A methionine in a helix of TsaE, a tRNA threonylcarbamoyladenosine biosynthesis protein from Chitinophagales, marks the site where this nanobody is modelled. Around it lie leucines, a phenylalanine, and loops carrying lysines. All structures and binding effects here are a model's presumably reasonable guesses, and none has been measured.

Target sequence: MTKNFSLSSLERLPDLASEIFLFCPNKKIFALSGEMGSGKTTLIGALCRMLGVKDRVTSPTFPIVNEYYATGRISHIDLYRLNSISEVLNIGIEEYLAGNEYCFIEWPQLIKILLPSDTVFIKIECDKEKRKITITSS

Starting nanobody: QVQLVETGGGLVQPGGSLRLSCTASGFTFSSAMMTWYRQAPGKQRELVAVISADGSITNYTDSVRGRFTISRDNTKNMVYLQMNSLKPEDTAVYYCNVPISGSWGQGTQVTVSS

Predicted complex (target, then binder):
Amino acid sequence: MTKNFSLSSLERLPDLASEIFLFCPNKKIFALSGEMGSGKTTLIGALCRMLGVKDRVTSPTFPIVNEYYATGRISHIDLYRLNSISEVLNIGIEEYLAGNEYCFIEWPQLIKILLPSDTVFIKIECDKEKRKITITSS
Amino acid sequence: QVQLVETGGGLVQPGGSLRLSCTASGFTFSSAMMTWYRQAPGKQRELVAVISADGSITNYTDSVRGRFTISRDNTKNMVYLQMNSLKPEDTAVYYCNVPISGSWGQGTQVTVSS
Repeated sequence: MTKNFSLSSLERLPDLASEIFLFCPNKKIFALSGEMGSGKTTLIGALCRMLGVKDRVTSPTFPIVNEYYATGRISHIDLYRLNSISEVLNIGIEEYLAGNEYCFIEWPQLIKILLPSDTVFIKIECDKEKRKITITSS
Repeated sequence: QVQLVETGGGLVQPGGSLRLSCTASGFTFSSAMMTWYRQAPGKQRELVAVISADGSITNYTDSVRGRFTISRDNTKNMVYLQMNSLKPEDTAVYYCNVPISGSWGQGTQVTVSS
């Protein structure tokens, strides 16, 4: 199933987060693709805030994994700096994928074959000041 | 242990109203997104409504939009579903859920029949 959203204002970001959860009930693994600066981390922040995270959500490009806590653990992973599946396995990604915990992954291209079949894919495309968000869920 | 107890179900005629309540314990309620699901006979559970931890963001499936209202009281650890203009297709067992923990209550039966 595929659904498209348009975002022309950051004020609508909380509403978009609620629409994503409504479209993807009971989904825990989210893989986000888009160009640098397209808004991947910003959208993850809105999703985390909807879930109840109070801490600031920032890009984990350098630490690779950030963990946030609300009622449970939420993992935020950025694979931008990794160059092989071996490197991703070394960070223990399988534990994040196998848990029944929310996991948000930026730059998932290297590991698409490792992702569970119920992974939600989010693609962010820039068109001037607007964003087109495409959600693919099984 | 997360514990969720739904109440307020019953038999009602088409066009009627019911208010469901969910009492939550065993977690930090004010820091958790809450949802209502329903399961009609012979069907899979479907998401009905979502509410953010502070209650500021709500959303609904198209079939109930404008008729159902989700709300919460963080001082009482309660989430509610006000159901107006009930239709026979709203007949189901209704469950509250904490998505992060994956926890469910036993549900409350809502039956809408003429």

Residues are numbered sequentially along each chain, not by an antibody scheme. All mutations are in the binder, and each mutant is compared with the parent, the best design so far.

## Mutant 1

What does I100G do in CDR3?

Prediction: Computed binding goes up. The binder's I100 lay against target T71, G72, I74 and Y102, whereas glycine only grazes target N26, K28 and N100. Some other contacts fade, but binder S31 now meets target A70 and forms backbone hydrogen bonds with T71. Removing the bulky side chain may let CDR1 settle against that loop. This mutant becomes the parent.

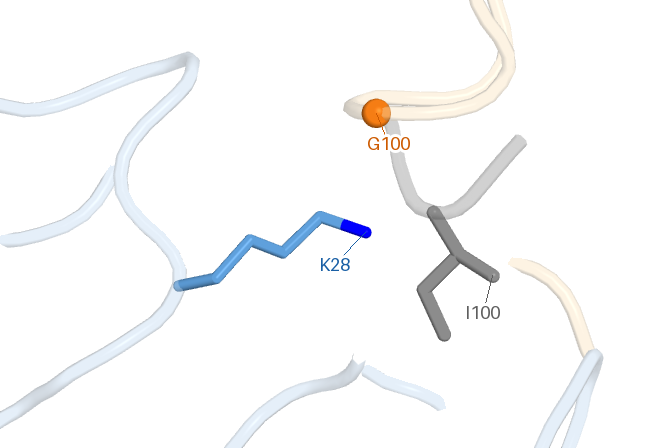
I100G near target K28, with the old binder laid onto the new pose, the old side chain gray, the new residue orange and the target blue. Dashes in these pictures mark polar contacts in a single prediction; the description keeps to bonds found in a majority of the models.

## Mutant 2

What happens with S31D in CDR1 and V50T in CDR2?

Prediction: Computed binding goes down sharply, and the model cannot place the binder reliably. Binder S31 held target A70 and T71, while binder V50 skimmed target S18, L22 and M50. Either the new charge or a hydroxyl beside hydrophobic residues could be responsible.

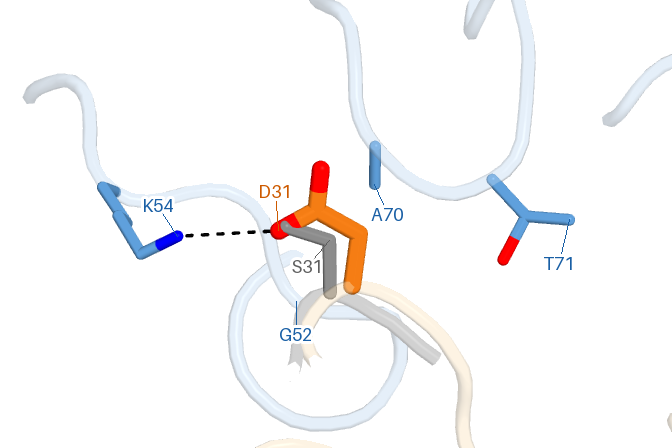
S31D with target G52, K54, A70 and T71.

## Mutant 3

How do neighbouring leucines, S31L and A32L, fare?

Prediction: There is a large drop in computed binding, with no dependable pose. Binder S31 was hydrogen-bonded to target T71, and binder A32 lightly touched target L51 and T71. The leucines may crowd this close approach, though their effects cannot be separated.

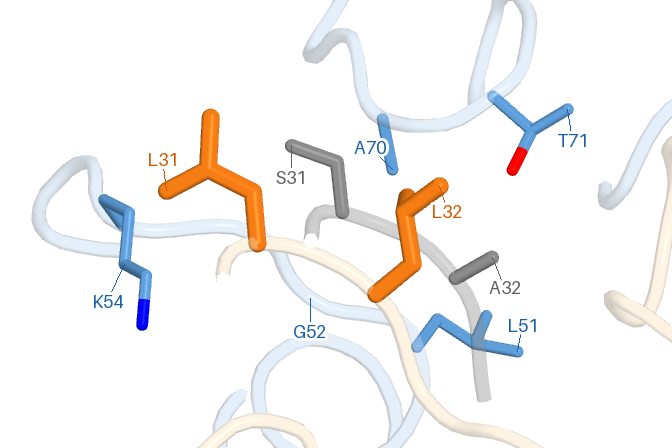
S31L and A32L with target L51, G52, K54, A70 and T71.

## Mutant 4

What about S31T together with P99Q in CDR3?

Prediction: Computed binding goes down. Binder T31 keeps serine's contact with target A70 but loses the backbone-to-backbone bond to T71. Glutamine, like the proline before it, only brushes the target, now around F21, P25 and L51, a nonpolar patch that may not suit an amide. A new backbone bond from binder G100 to target K28 does not compensate.

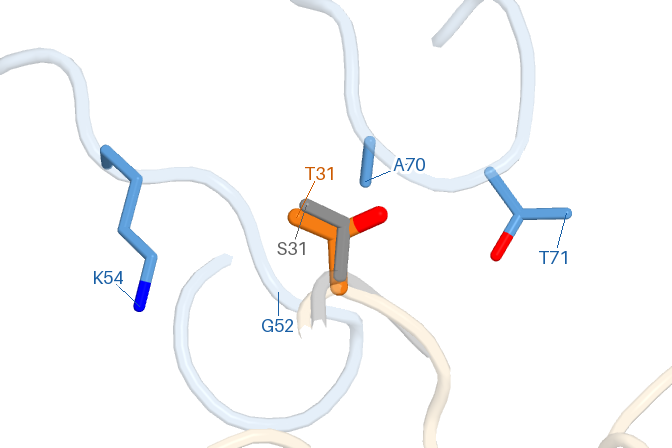
S31T with target G52, K54, A70 and T71.

## Mutant 5

What follows from S30W in CDR1 with P99L?

Prediction: Computed binding goes far down. Both residues gain contact over their predecessors: binder W30 leans on target K54, and binder L99 meets target F21 and P25, with a backbone bond to Y102. However, binder S31 loses its hydrogen bonds to target T71. The added bulk may displace CDR1, but neither mutation can be singled out.

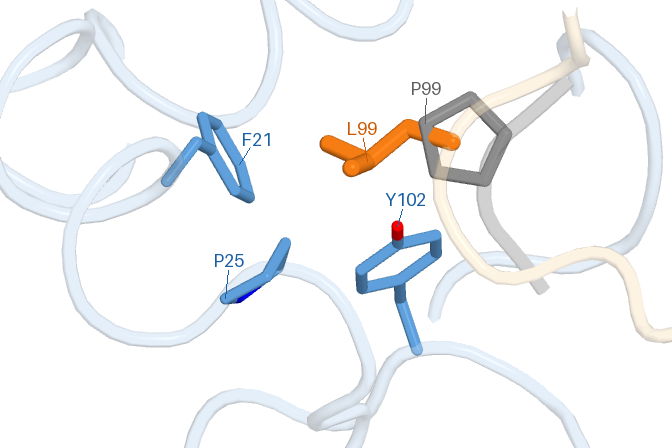
P99L with target F21, P25 and Y102.

## Mutant 6

How does M33I in CDR1 affect binding?

Prediction: It sends computed binding steeply down and leaves the pose uncertain. Binder M33 nestled among target F21, M50 and L51. Isoleucine is also hydrophobic, but shorter and branched near the backbone, so this patch probably needs methionine's reach and flexibility.

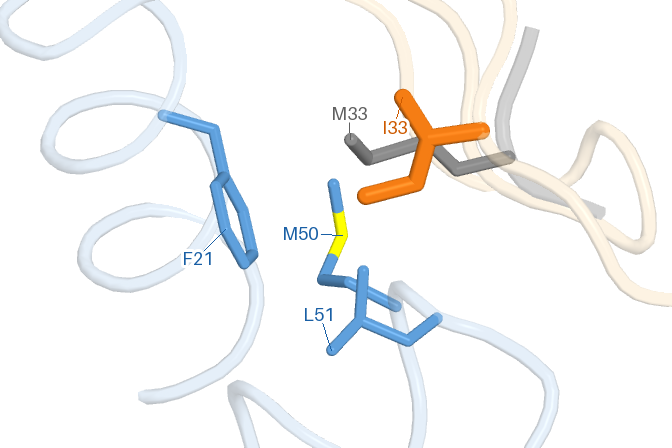
M33I with target F21, M50 and L51.

## Mutant 7

What comes of pairing A32G with P99M?

Prediction: Computed binding goes up. Binder G32 grazes target L51 and T71 much as alanine did. Binder M99 presses against target F21, P25 and L51, where proline made only slight contact nearby. Binder F27 and I57 gain contact with target T71 and P14 respectively, and binder G100 bonds to target K28, though binder S31 loses a bond to T71.

A flexible hydrophobic chain plausibly suits the patch, but glycine may contribute too. Both mutations pass into the parent.

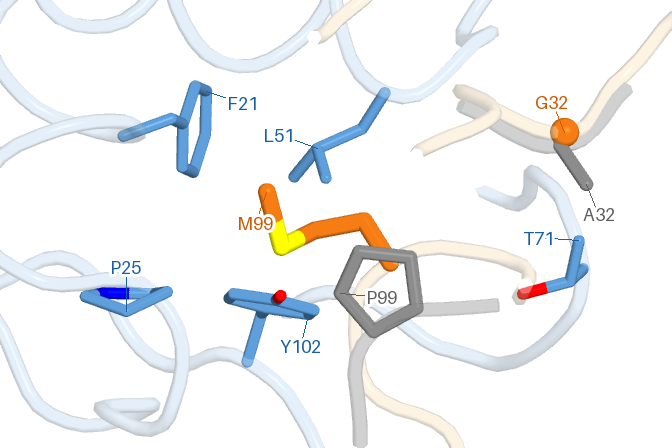
P99M and A32G with target F21, P25, L51, T71 and Y102.

## Mutant 8

What is the effect of G32K plus A53F in CDR2?

Prediction: Down goes computed binding, by a wide margin, and no trustworthy pose emerges. Binder G32 sat near target L51 and T71, and the backbone of binder A53 bonded to that of target M50. Such close approaches may leave little room for either large side chain.

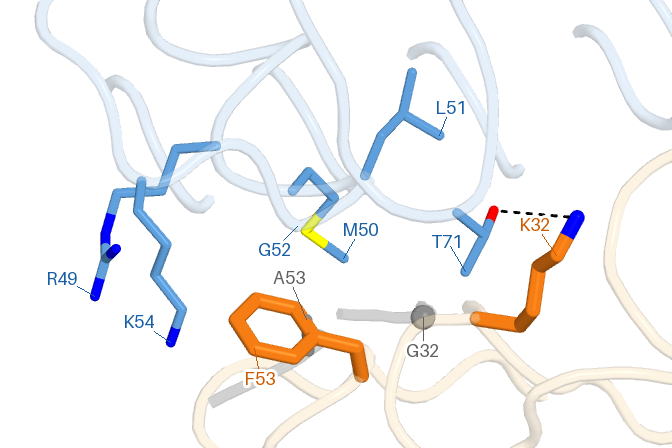
A53F and G32K with target R49, M50, L51, G52, K54 and T71.

## Mutant 9

What does S31R do by itself?

Prediction: Computed binding goes up. The parent's S31 rested against target A70. Arginine keeps that contact, lies along target K54, hydrogen-bonds to the backbone of Y69 and has a backbone-to-backbone bond with T71. Its long stem and hydrogen-donating tip seem to suit this surface despite the nearby lysine's positive charge. R31 is carried forward.

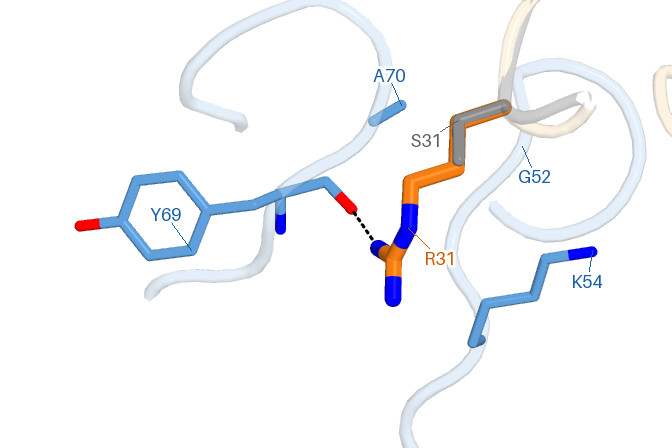
S31R with target G52, K54, Y69 and A70.

## Mutant 10

How does N59H in CDR2 fare?

Prediction: The change takes computed binding far down, without a convincing pose. Binder N59 hydrogen-bonded to target S18 and E19 and sat against S18 and L22. Histidine can form hydrogen bonds too, but its ring probably cannot match the amide's geometry here.

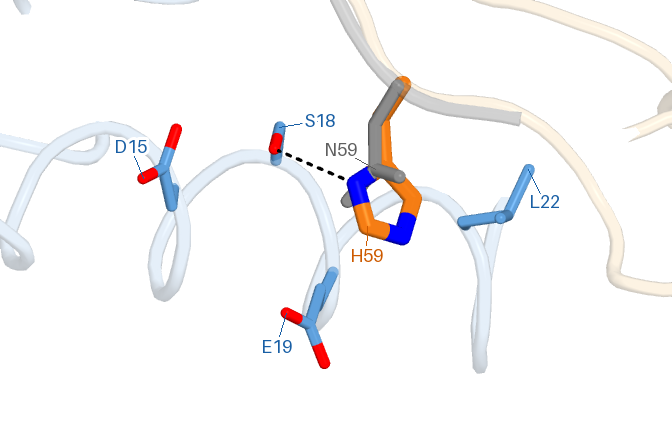
N59H with target D15, S18, E19 and L22.

## Mutant 11

And what about N59F?

Prediction: Computed binding again goes down heavily, and the binder's placement is uncertain. Phenylalanine might in principle favor target L22, but its side chain is bulky and cannot replace asparagine's hydrogen bonds to target S18 and E19.

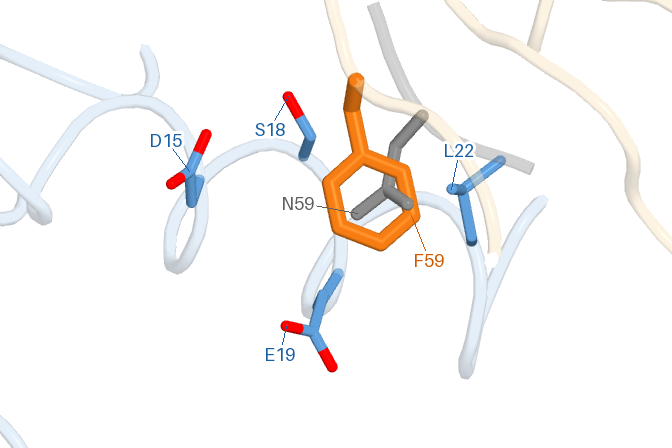
N59F with target D15, S18, E19 and L22.

## Mutant 12

What happens when F27P and R31K are combined in CDR1?

Prediction: The pair brings computed binding down a long way. Binder F27 rested on target T71, while proline finds no lasting contact. Binder K31 keeps the positive charge but loses arginine's hydrogen bonds, merely skimming target L51, G52, A70 and T71. Binder S30 also loses its backbone bond to target K54, and binder M99 leaves target L51. Either mutation could be loosening the loop.

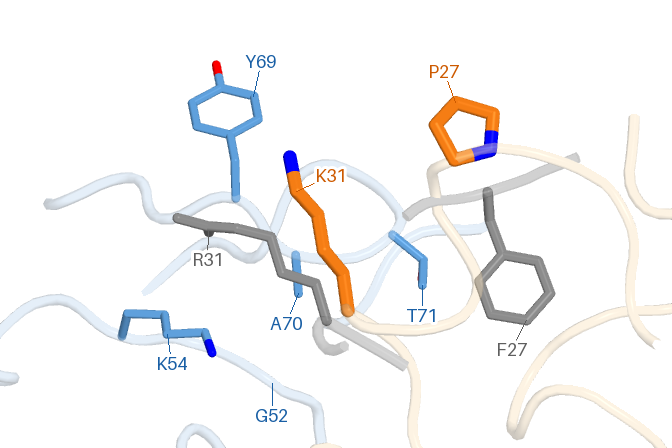
R31K and F27P with target G52, K54, Y69, A70 and T71.

## Mutant 13

What does N59T change?

Prediction: Computed binding goes down. Threonine retains asparagine's contact with target S18 and L22 but loses the hydrogen bonds to S18 and E19. Other contacts shift, with binder T61 replacing V50 against target L22, and binder M99 trading target L51 for N26. Together with the histidine and phenylalanine results, this suggests that both compact size and the amide's bonds matter.

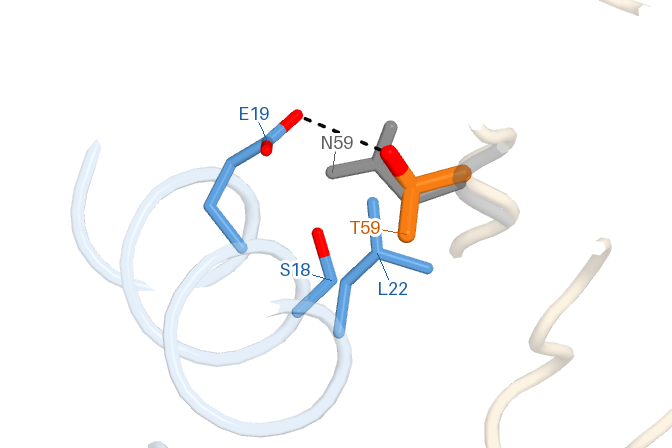
N59T with target S18, E19 and L22.

## Mutant 14

How does F27H perform alongside N59H?

Prediction: A large fall in computed binding comes with no reliable pose. The mutations replace the binder's phenyl ring at target T71 and its amide at target S18 and E19. Since N59H alone has a similar effect, little can be learned about F27H.

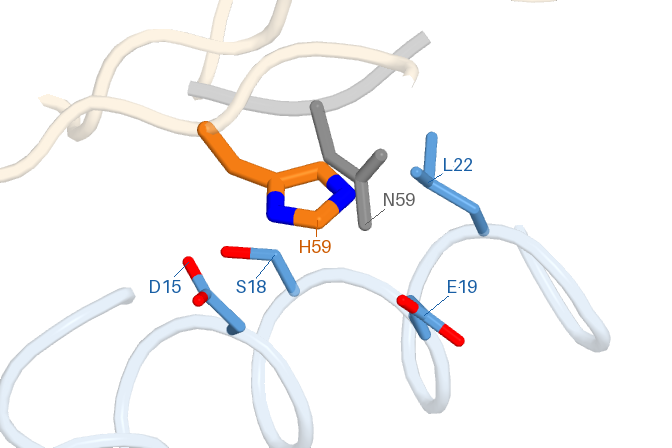
N59H with target D15, S18, E19 and L22.

## Mutant 15

What about the tyrosines F27Y and S52Y?

Prediction: Computed binding goes down sharply, and the model settles on no clear arrangement. Binder F27 touched target T71, and binder S52, in CDR2, sat against target M50. A ring may not fit in the serine's place, though the added hydroxyl at binder position 27 could also matter.

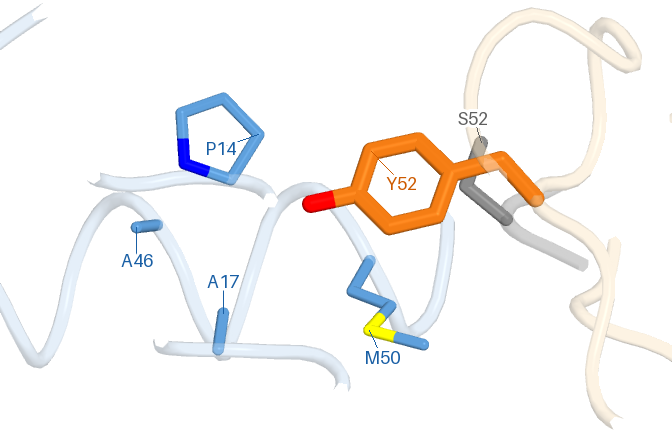
S52Y with target P14, A17, A46 and M50.

## Mutant 16

What does S52W do alone?

Prediction: It drives computed binding far down, leaving the pose in doubt. Binder S52 fitted against target M50, right beside the backbone bond from binder A53. Tryptophan probably holds CDR2 away from the helix, a reading that also fits the tyrosine mutant.

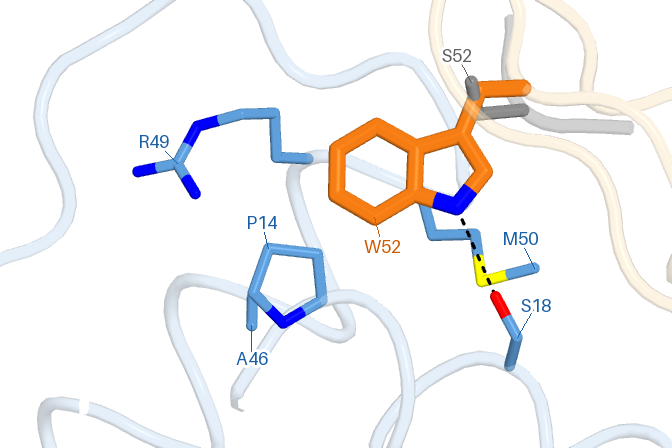
S52W with target P14, S18, A46, R49 and M50.

## Mutant 17

What is the effect of F27L?

Prediction: Computed binding goes down markedly. Unlike phenylalanine, which rested on target T71, leucine keeps no persistent target contact. Binder S30 and R31 lose their backbone bonds to target K54 and T71 respectively, and binder M99 loses target L51. The phenyl ring may therefore support the whole of CDR1.

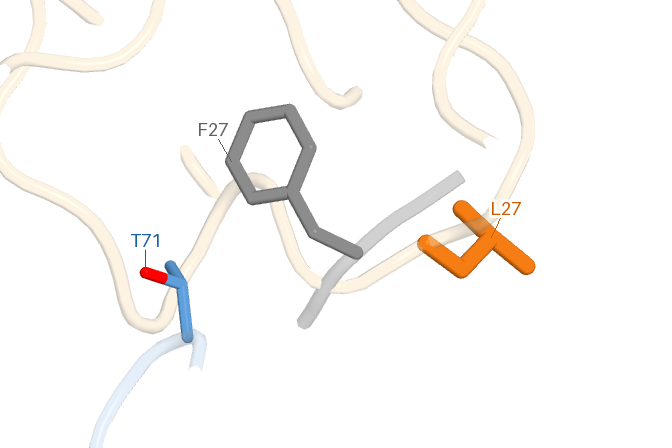
F27L with target T71.

## The final design

The best design is mutant 9, which carries S31R, A32G, P99M and I100G. Its computed binding is far above that of the start, and its interface is predicted with confidence.

Final sequence: QVQLVETGGGLVQPGGSLRLSCTASGFTFSRGMMTWYRQAPGKQRELVAVISADGSITNYTDSVRGRFTISRDNTKNMVYLQMNSLKPEDTAVYYCNVMGSGSWGQGTQVTVSS

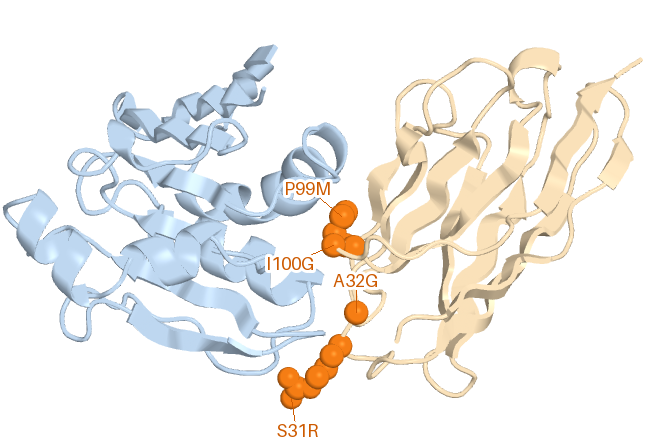
The whole final complex, with the target pale blue, the binder pale orange and side chains that differ from the start shown as orange spheres.

## What the target wants

The predictions favor flexible hydrophobic side chains over target F21, P25, M50 and L51, supplied by binder M33 and M99, although M99 arrived together with G32. Binder L47, V50 and I57 add nonpolar contact across target L22, P25 and M50.

Along target K54 and Y69 to T71, they favor arginine at binder position 31 and phenylalanine at 27, with CDR1 close enough for backbone hydrogen bonds. Target S18 and E19 are best served by asparagine at binder position 59. Small residues suit binder position 52, beside target M50, and position 100, near target K28. They probably suit binder positions 32 and 53 too, though these were changed only in pairs.

The predictions disfavor large rings at binder positions 52 and 59, threonine at 59, and seemingly mild swaps such as M33I and F27L. Added contact is no assurance of higher computed binding when CDR1 loses its hold on target T71.